# Reading a minibinder's interface with the thioesterase PaaI

The target is the acyl-coenzyme A thioesterase PaaI from Thermodesulfobacteriota, and the starting design is a 67-residue minibinder. All structures and binding effects here are computed estimates that only experiments could confirm.

Target sequence: MAKDMFESLKEEIKKEPYANHMGIRLRDIGPGYAVMETRYSEKMTNFNGLVHGGAIFSLIDEAFSAASNSHGTVAVALNLNVTFLASPAINSLLVVEAKEQSRSRRIATYNIEVVQRDENGDRKIASCQAVVYRKDQRLEFLEEGTT

Starting binder: GITATLTIEKSKKGIITATLQFDADDDDLDTPKAVKLAQEMKRAFAEAMAKLPGDLTKVTVTRTVDN

Here is the predicted structure of the unmutated complex.
């Protein structure tokens, strides 16, 4: 049976220990695009009073990494610029969307937005712009033991 | 080598921005060390964001790894 790259990416993301510990879940992934979510819980208060900053960055990094890896090759972060716009409410749902803005052979750029989502709509929590260096090397989990 | 710079700033209005920047020669970016360093600096970024003091205006941290 043929297995497409995005199913392999979804499976690998589900295995990540830190994402699982933080309750970060993949909602969607496609070419240059990923959406992650998490519940902003009291457990995150163990991050020394700046929990929202560290937790927000982890959410950004997961979505950005998924989006930049979505083409099947290794991407090395060159620059991330994060702006924190608001503090999320405890127990709120946070949704992060990473979207590729441009991609060449060696360079790709991404916009990442984090929102707090509820029945009344979205509130912006943070935004990020990121740049990656794209390598020719394929991601290890896409290389079965024979390649 | 590869140099990573983390800058965290807090504006007068209380807006926090954080920038992680990698500077390297092209040859260094094609090595396995580049992937490992990127992972290490992302972890350091998350740790720095978790430890920000309340009255911080600007912090810059630079780390260089030689080949």
């Amino acid at each position: 049976m043929a297995k497409d790259m995005f199913e392999s990416l979804k499976e690998e993301i589900k295995k990540e220990p830190y994402a699982n510990h933080m309750g970060i879940r993949l909602r969607d992934i496609g070419p240059g695009y990923a959406v992650m979510e998490t519940r902003y819980s009291e457990k995150m208060t163990n991050f020394n009073g700046l929990v929202h900053g560290g937790a927000i960055f982890s959410l950004i990094d997961e979505a950005f990494s998924a989006a930049s890896n979505s083409h099947g090759t290794v991407a090395v972060a060159l620059n991330l610029n994060v702006t924190f716009l608001a503090s999320p409410a405890i127990n709120s749902l946070l949704v992060v969307e990473a979207k590729e803005q441009s991609r060449s052979r060696r360079i790709a750029t991404y916009n990442i937005e984090v929102v707090q989502r509820d029945e009344n709509g979205d509130r912006k929590i943070a935004s990020c712009q990121a740049v990656v260096y794209r390598k020719d090397q394929r991601l290890e989990f896409l290389e079965e033991g024979t390649t | 080598g590869i140099t990573a710079t983390l800058t965290i700033e807090k504006s007068k209005k209380g807006i926090i921005t954080a920038t992680l920047q990698f500077d390297a020669d092209d040859d260094d970016l094609d090595t396995p060390k580049a992937v490992k360093l990127a992972q290490e600096m992302k972890r350091a970024f998350a740790e720095a964001m978790a430890k920000l003091p309340g009255d911080l205006t600007k912090v810059t941290v630079t780390r260089t790894v030689d080949n």

The binder's strand 2 runs alongside a target strand, making backbone hydrogen bonds with the target's Leu78, Leu80, Val82 and Phe84. Binder helix 1 sits by the target's Tyr133, while helix 2 lies against the target helix carrying Gly53, Phe57, Asp61 and Ser65.

Each step edits the binder and is compared with the baseline, the best design so far. Edits carry forward only when they rank higher.

## Helix 2 and the ends of the paired strand

What happens when Ile16Asn in strand 2 is combined with Lys42Ala in helix 2? The pair ranks lower, and no reliable bound structure emerges. Ile16 rests against the target's Phe84, while Lys42 forms a salt bridge with the target's Asp61 and a hydrogen bond with Ser65. Asparagine is a poor partner for an aromatic ring and alanine has no charge, so either edit could be responsible.

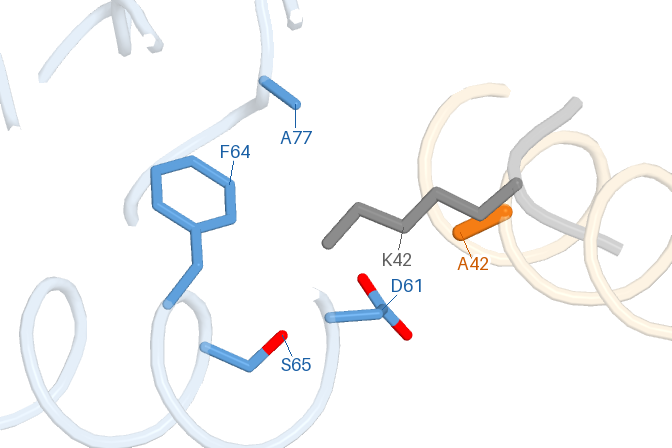
Lys42Ala near the target's Asp61, Phe64 and Ser65, with the old side chain gray, the new one orange and target residues blue. Only one of the repeated predictions is pictured each time, with dashes for its possible hydrogen bonds; the text goes by what most predictions agree on, which may be fewer bonds.

How does Lys42Arg fare at the same helix position? It ranks about level with the baseline. Arginine keeps the salt bridge to the target's Asp61 and the bond to Ser65, and also reaches Phe57, Phe64 and Leu80. Either long, positive side chain seems to serve, and the extra contacts bring no evident benefit.

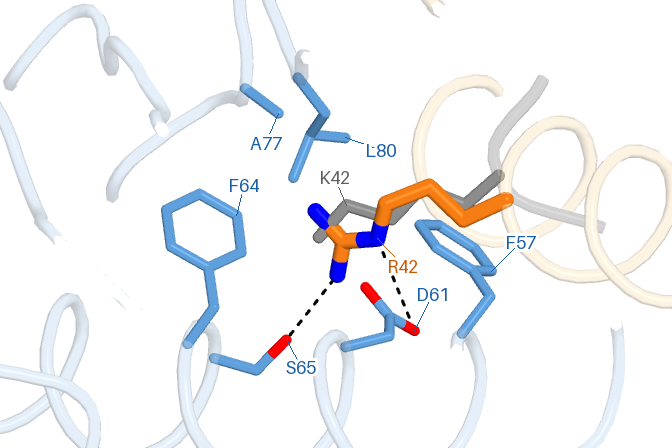
Lys42Arg among the target's Phe57, Asp61, Phe64, Ser65 and Leu80.

One turn along helix 2, what does Phe45Val do? The ranking hardly moves. Phenylalanine touches the target's Phe57 and Val82, whereas the shorter valine reaches only Phe57. A smaller nonpolar group is apparently enough here.

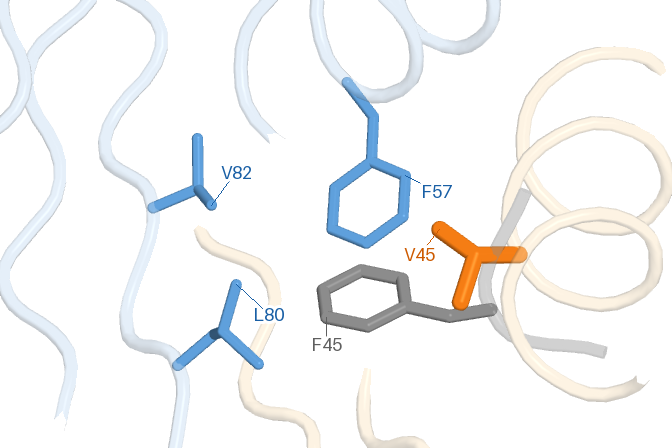
Phe45Val beside the target's Phe57, Leu80 and Val82.

Farther along that helix, what comes of Ala50Ile? Neither a gain nor a loss is predicted. Alanine only grazes the target's Phe47 and Leu50, while isoleucine settles against Val51. Added hydrophobic contact at this spot seems to count for little.

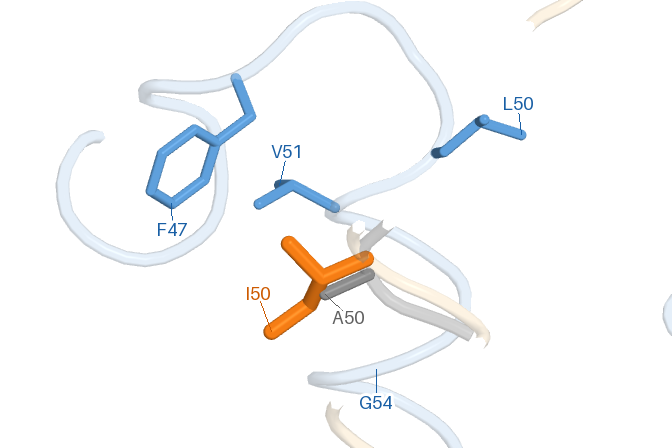
Ala50Ile near the target's Phe47, Leu50 and Val51.

Back on strand 2, how does Phe22His compare? It brings a predicted loss, with no dependable placement of the binder. Phe22 lies against the target's Ala77 and Leu78 and shares backbone hydrogen bonding with Leu78. Histidine keeps a ring but adds polar nitrogens, which probably suit this nonpolar patch poorly.

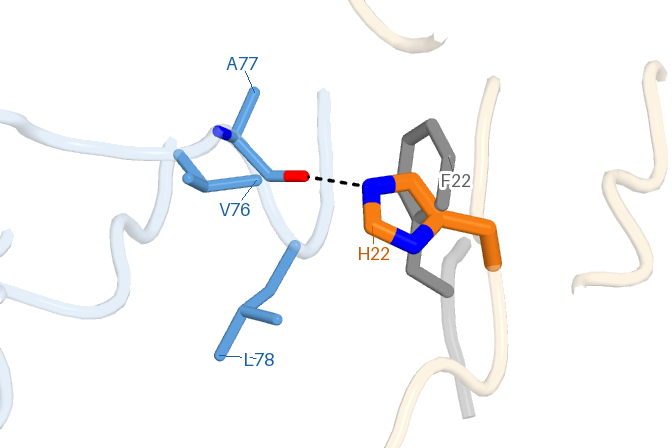
Phe22His next to the target's Val76, Ala77 and Leu78.

## Helix 1 and the middle of strand 2

What is the effect of Asp26Asn in helix 1? The rank is essentially unchanged. Both side chains merely brush the target's Tyr133, so the negative charge at this peripheral position appears dispensable.

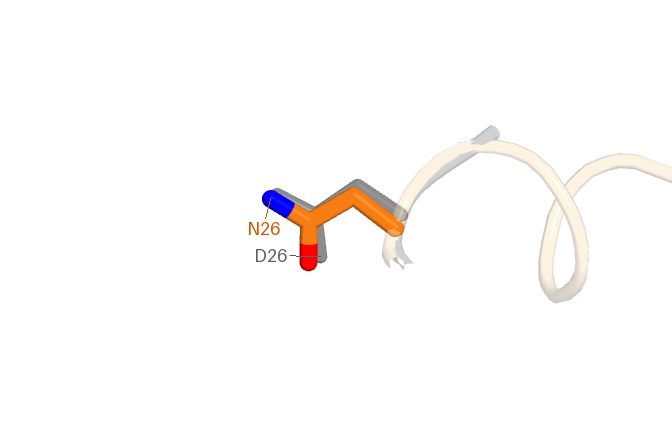
Asp26Asn, with no target residue close enough to be drawn.

Where does Ala18Ser, in strand 2, leave the design? It ranks lower, and the complex cannot be modelled with confidence. The main chain of Ala18 pairs with the target's Val82, close to Phe84. Serine could in principle make the same backbone bond, so the likelier problem is a hydroxyl group in hydrophobic surroundings.

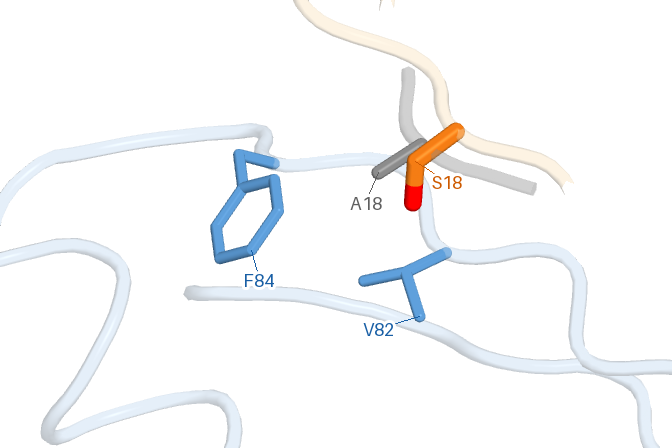
Ala18Ser beside the target's Val82 and Phe84.

At the next strand position, what follows from Thr19Gln? The design holds roughly the same rank. Threonine hydrogen-bonds to the target's Asn81, whereas the longer glutamine only skims Asn79, Leu80 and Asn81. The backbone bond from binder Thr31 to the target's Lys135 also disappears, suggesting that neither bond is essential.

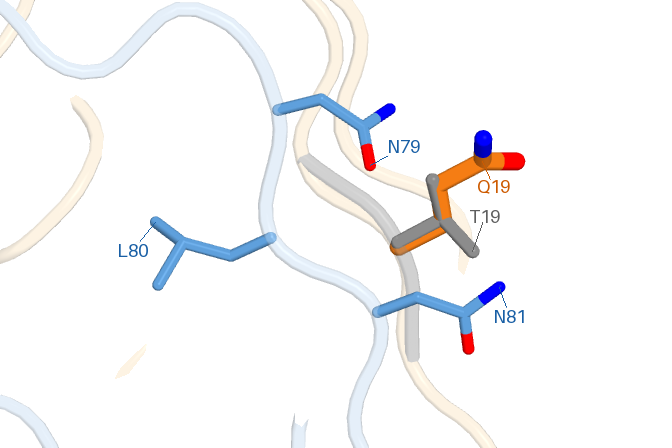
Thr19Gln across from the target's Asn79, Leu80 and Asn81.

How does helix 1 respond to Asp26Thr? No clear change is predicted. Threonine makes fuller contact with the target's Tyr133 than aspartate does, and binder Leu20 gains a backbone hydrogen bond to the target's Asn79. These additions leave the rank where it was, so position 26 again looks permissive.

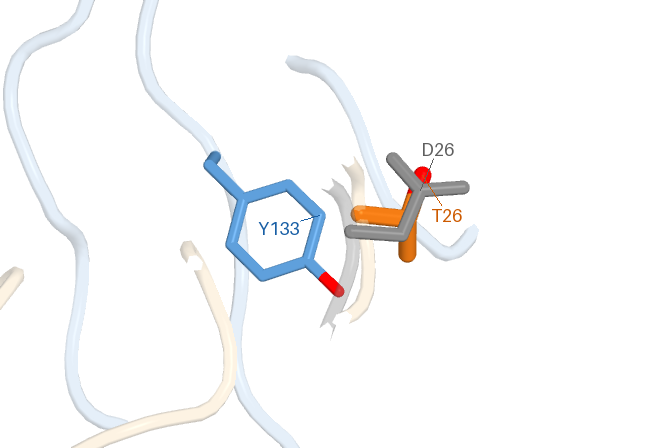
Asp26Thr beside the target's Tyr133.

What about Ala18Val in strand 2? It ties, near enough, with the baseline. Valine preserves the backbone pairing with the target's Val82 and adds contact with Phe84, while binder Thr17 loses touch with the target's Thr83. Set beside the serine result, this suggests that position 18 accepts a little more bulk more readily than polarity.

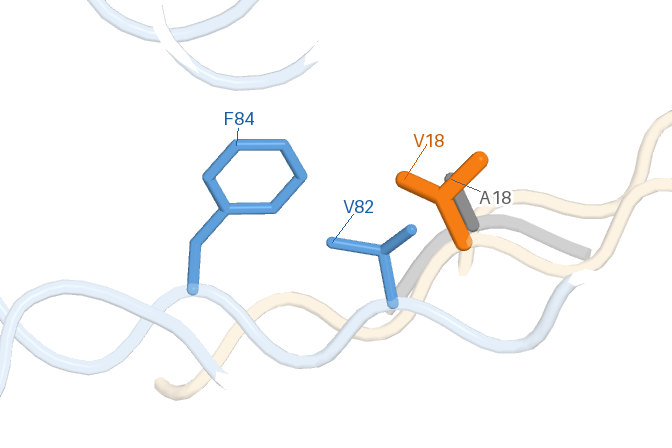
Ala18Val beside the target's Val82 and Phe84.

What results from pairing Leu29Ala in helix 1 with Phe45Gln in helix 2? The outcome is a predicted loss, without a trustworthy bound arrangement. Leu29 nestles against the target's Leu78 and Tyr133, and Phe45 against Phe57 and Val82. One edit shortens a hydrophobic side chain and the other makes one polar, plausibly weakening both patches, but their effects cannot be separated.

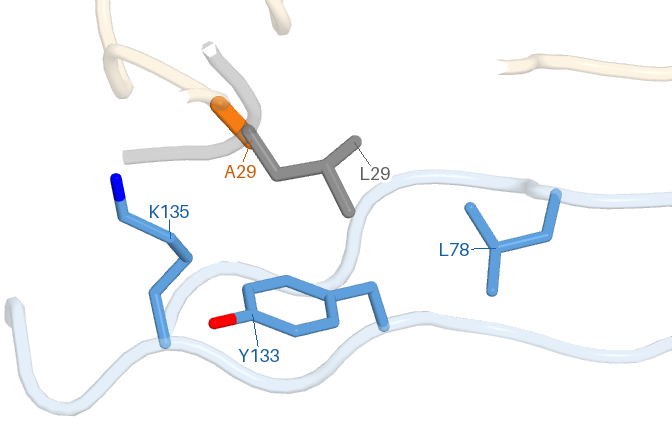
Leu29Ala near the target's Leu78, Tyr133 and Lys135.

Returning to strand 2, how does Thr19Asn rank? It ranks higher and becomes the baseline. Asparagine gives up threonine's hydrogen bond to the target's Asn81 and only lightly touches Asn79, Leu80 and Asn81, much as glutamine did.

Elsewhere, binder Asp26, Asp30 and Phe45 gain contact with the target's Tyr133, Lys135 and Phe84, respectively. Hydrogen bonds vanish from binder Asp30 to Tyr133, Thr31 to Lys135 and Lys42 to Ser65. The binder may settle slightly differently, but these contacts do not clearly explain the predicted gain.

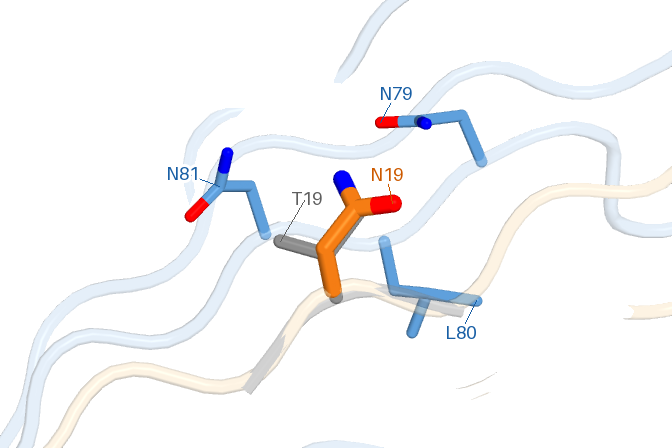
Thr19Asn across from the target's Asn79, Leu80 and Asn81.

With Asn19 in place, what does Gln21Glu do on the same strand? The design ranks lower. Glutamine lies against the target's Asn79 and hydrogen-bonds to it, while glutamate makes only glancing contact with Leu78 and Asn79. Binder Asp26 also slips off the target's Tyr133. Glutamate has a similar shape but is charged and lacks the amide's hydrogen-bond donor, which may explain the missing bond.

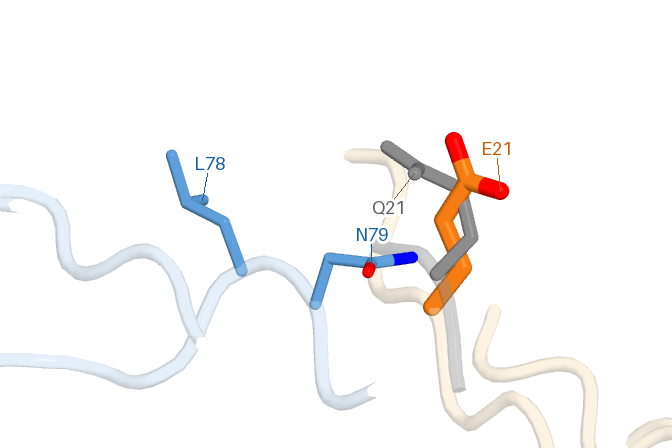
Gln21Glu near the target's Leu78 and Asn79.

How do Gln21Ser in strand 2 and Leu29Met in helix 1 fare together? A loss is predicted. The short serine gives up the bond to the target's Asn79, although binder Asn19 picks one up. Methionine keeps leucine's current contacts with the target's Val76 and Tyr133 and adds Leu78, while binder Asp26 again leaves Tyr133. The glutamate result makes position 21 a suspect, but neither edit is tested alone.

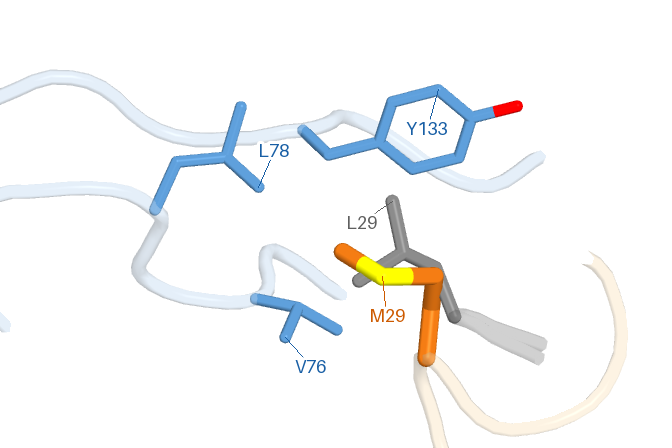
Leu29Met among the target's Val76, Leu78 and Tyr133.

## Around the target's Phe57, Leu78 and Tyr133

What difference does Phe45Met make in helix 2? Very little, as it ranks alongside the baseline. Methionine retains contact with the target's Phe57 and trades Phe84 for Val82. Binder Asp30 shifts from the target's Lys135 back to Tyr133, and binder Lys42 reaches the target's Leu80. As with valine, a nonpolar side chain seems able to stand in for the ring.

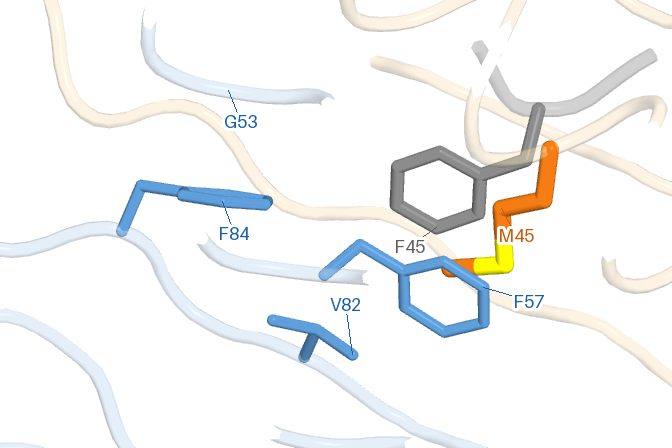
Phe45Met among the target's Gly53, Phe57, Val82 and Phe84.

On strand 2, what is the result of Phe22Leu? It gives a predicted gain and is carried forward. Leucine keeps both the backbone bond and the side-chain contact with the target's Leu78 but lets go of Ala77. Given the histidine result, hydrophobic character seems to matter more than a ring, and the smaller leucine may fit more easily.

Binder Leu20 also gains a backbone bond to the target's Asn79, and binder Asp30 exchanges its side-chain contact with Lys135 for a hydrogen bond and contact with Tyr133. Binder Asp26 and Phe45 lose touch with Tyr133 and Phe84, respectively.

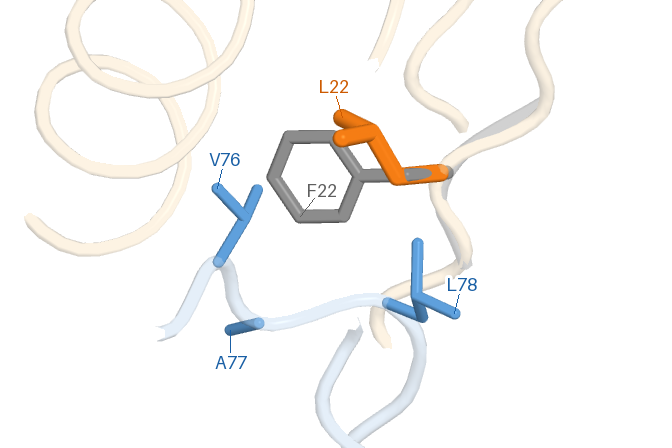
Phe22Leu next to the target's Val76, Ala77 and Leu78.

How does this baseline take Asp30Tyr in helix 1? The edited design ranks lower. Aspartate sits against the target's Tyr133 and hydrogen-bonds to it, whereas tyrosine bonds to Arg106 instead. The backbone bond to the target's Lys135 survives and binder Leu29 adds another, while binder Ala50 parts from the target's Leu50. The new bonds apparently do not make up for the compact acid's fit at Tyr133.

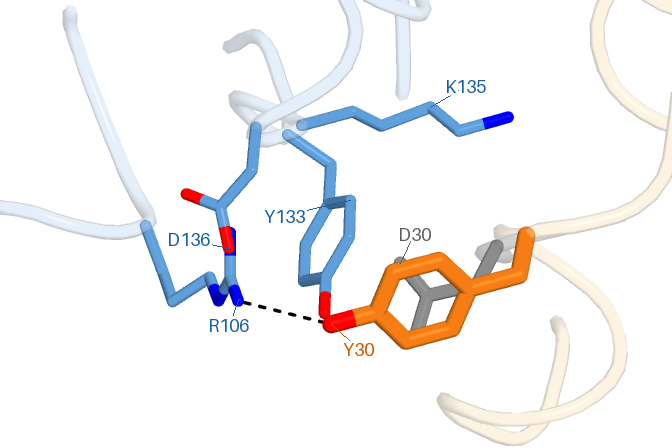
Asp30Tyr near the target's Arg106, Tyr133 and Lys135.

What happens with Leu20Ile in strand 2 plus Ala46Pro in helix 2? Together they rank higher and form the new baseline. Isoleucine keeps the backbone bonds to the target's Asn79 and Leu80, but its side chain meets Phe57 instead of Leu80. Proline lies against the target's Gly54, where alanine touched Phe57. Binder Phe45 moves from the target's Val82 to Phe84, while binder Lys42 and Ala50 lose contact with Leu80 and Leu50, respectively.

Isoleucine's branched shape generally suits strands. Proline often disrupts helices, but may fit snugly against a glycine, which has no side chain. Neither edit can be credited individually.

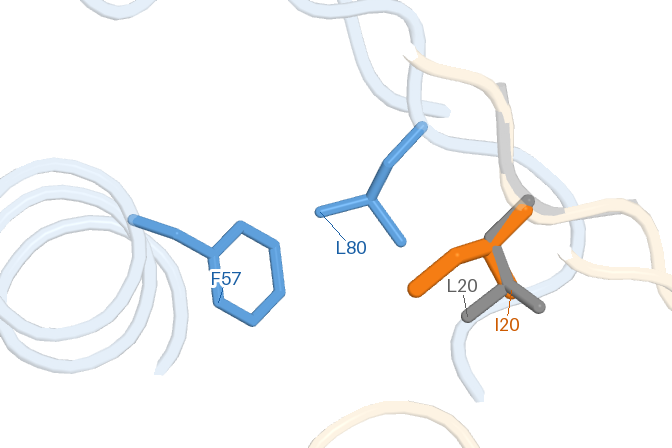
Leu20Ile between the target's Phe57 and Leu80.

In helix 2, where does Phe45His land? It brings a predicted loss. Histidine still touches the target's Phe57 but loses phenylalanine's contact with Phe84. Since valine and methionine were tolerated on earlier baselines without touching Phe84, polarity is a likelier cause than that missing contact alone.

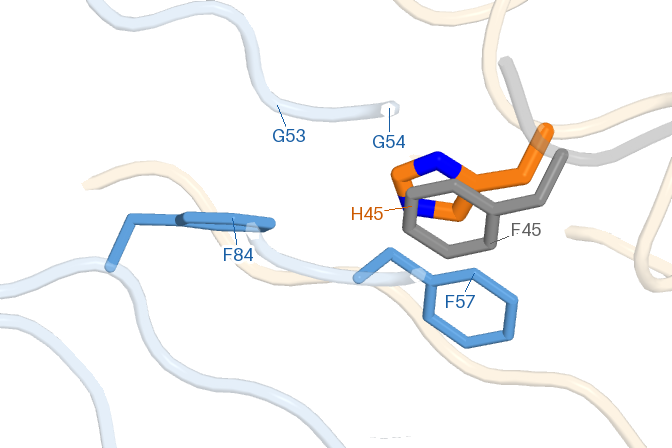
Phe45His near the target's Gly53, Gly54, Phe57 and Phe84.

## What this target wants from a binder

The best design carries Thr19Asn, Leu20Ile, Phe22Leu and Ala46Pro. It ranks far higher than the start, and its interface is predicted with confidence.

Final binder: GITATLTIEKSKKGIITANIQLDADDDDLDTPKAVKLAQEMKRAFPEAMAKLPGDLTKVTVTRTVDN

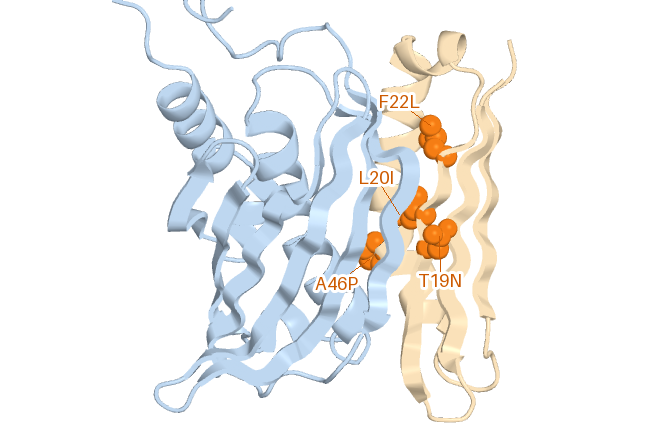
The final complex, with the target pale blue, the binder pale orange and side chains that differ from the start as orange spheres.

The predictions favor a binder strand that pairs with the target from Leu78 to Phe84 and alternates nonpolar and polar side chains. The nonpolar set is Ile16, alanine or valine at 18, Ile20 and Leu22. Between them, Gln21 bonds to the target's Asn79, and in the final model Asn19 bonds to the target's Asn81 and the backbone of Leu80.

In helix 1, they favor hydrophobic Leu29 against the target's Leu78 and Tyr133, with Asp30 bonding to Tyr133. In helix 2, they favor lysine or arginine at 42 opposite the target's Asp61, a nonpolar residue at 45 against Phe57, and Pro46, tested only with Ile20, against Gly54. Binder Met49, never varied, covers the target's Val51, Gly53 and Phe84. Binder positions 26 and 50 appear tolerant.

The predictions disfavor polar side chains at binder positions 18, 22 and 45, glutamate at 21 and tyrosine at 30. The cases against asparagine at 16, serine at 21, alanine or methionine at 29 and alanine at 42 are less certain, because each comes from a paired edit.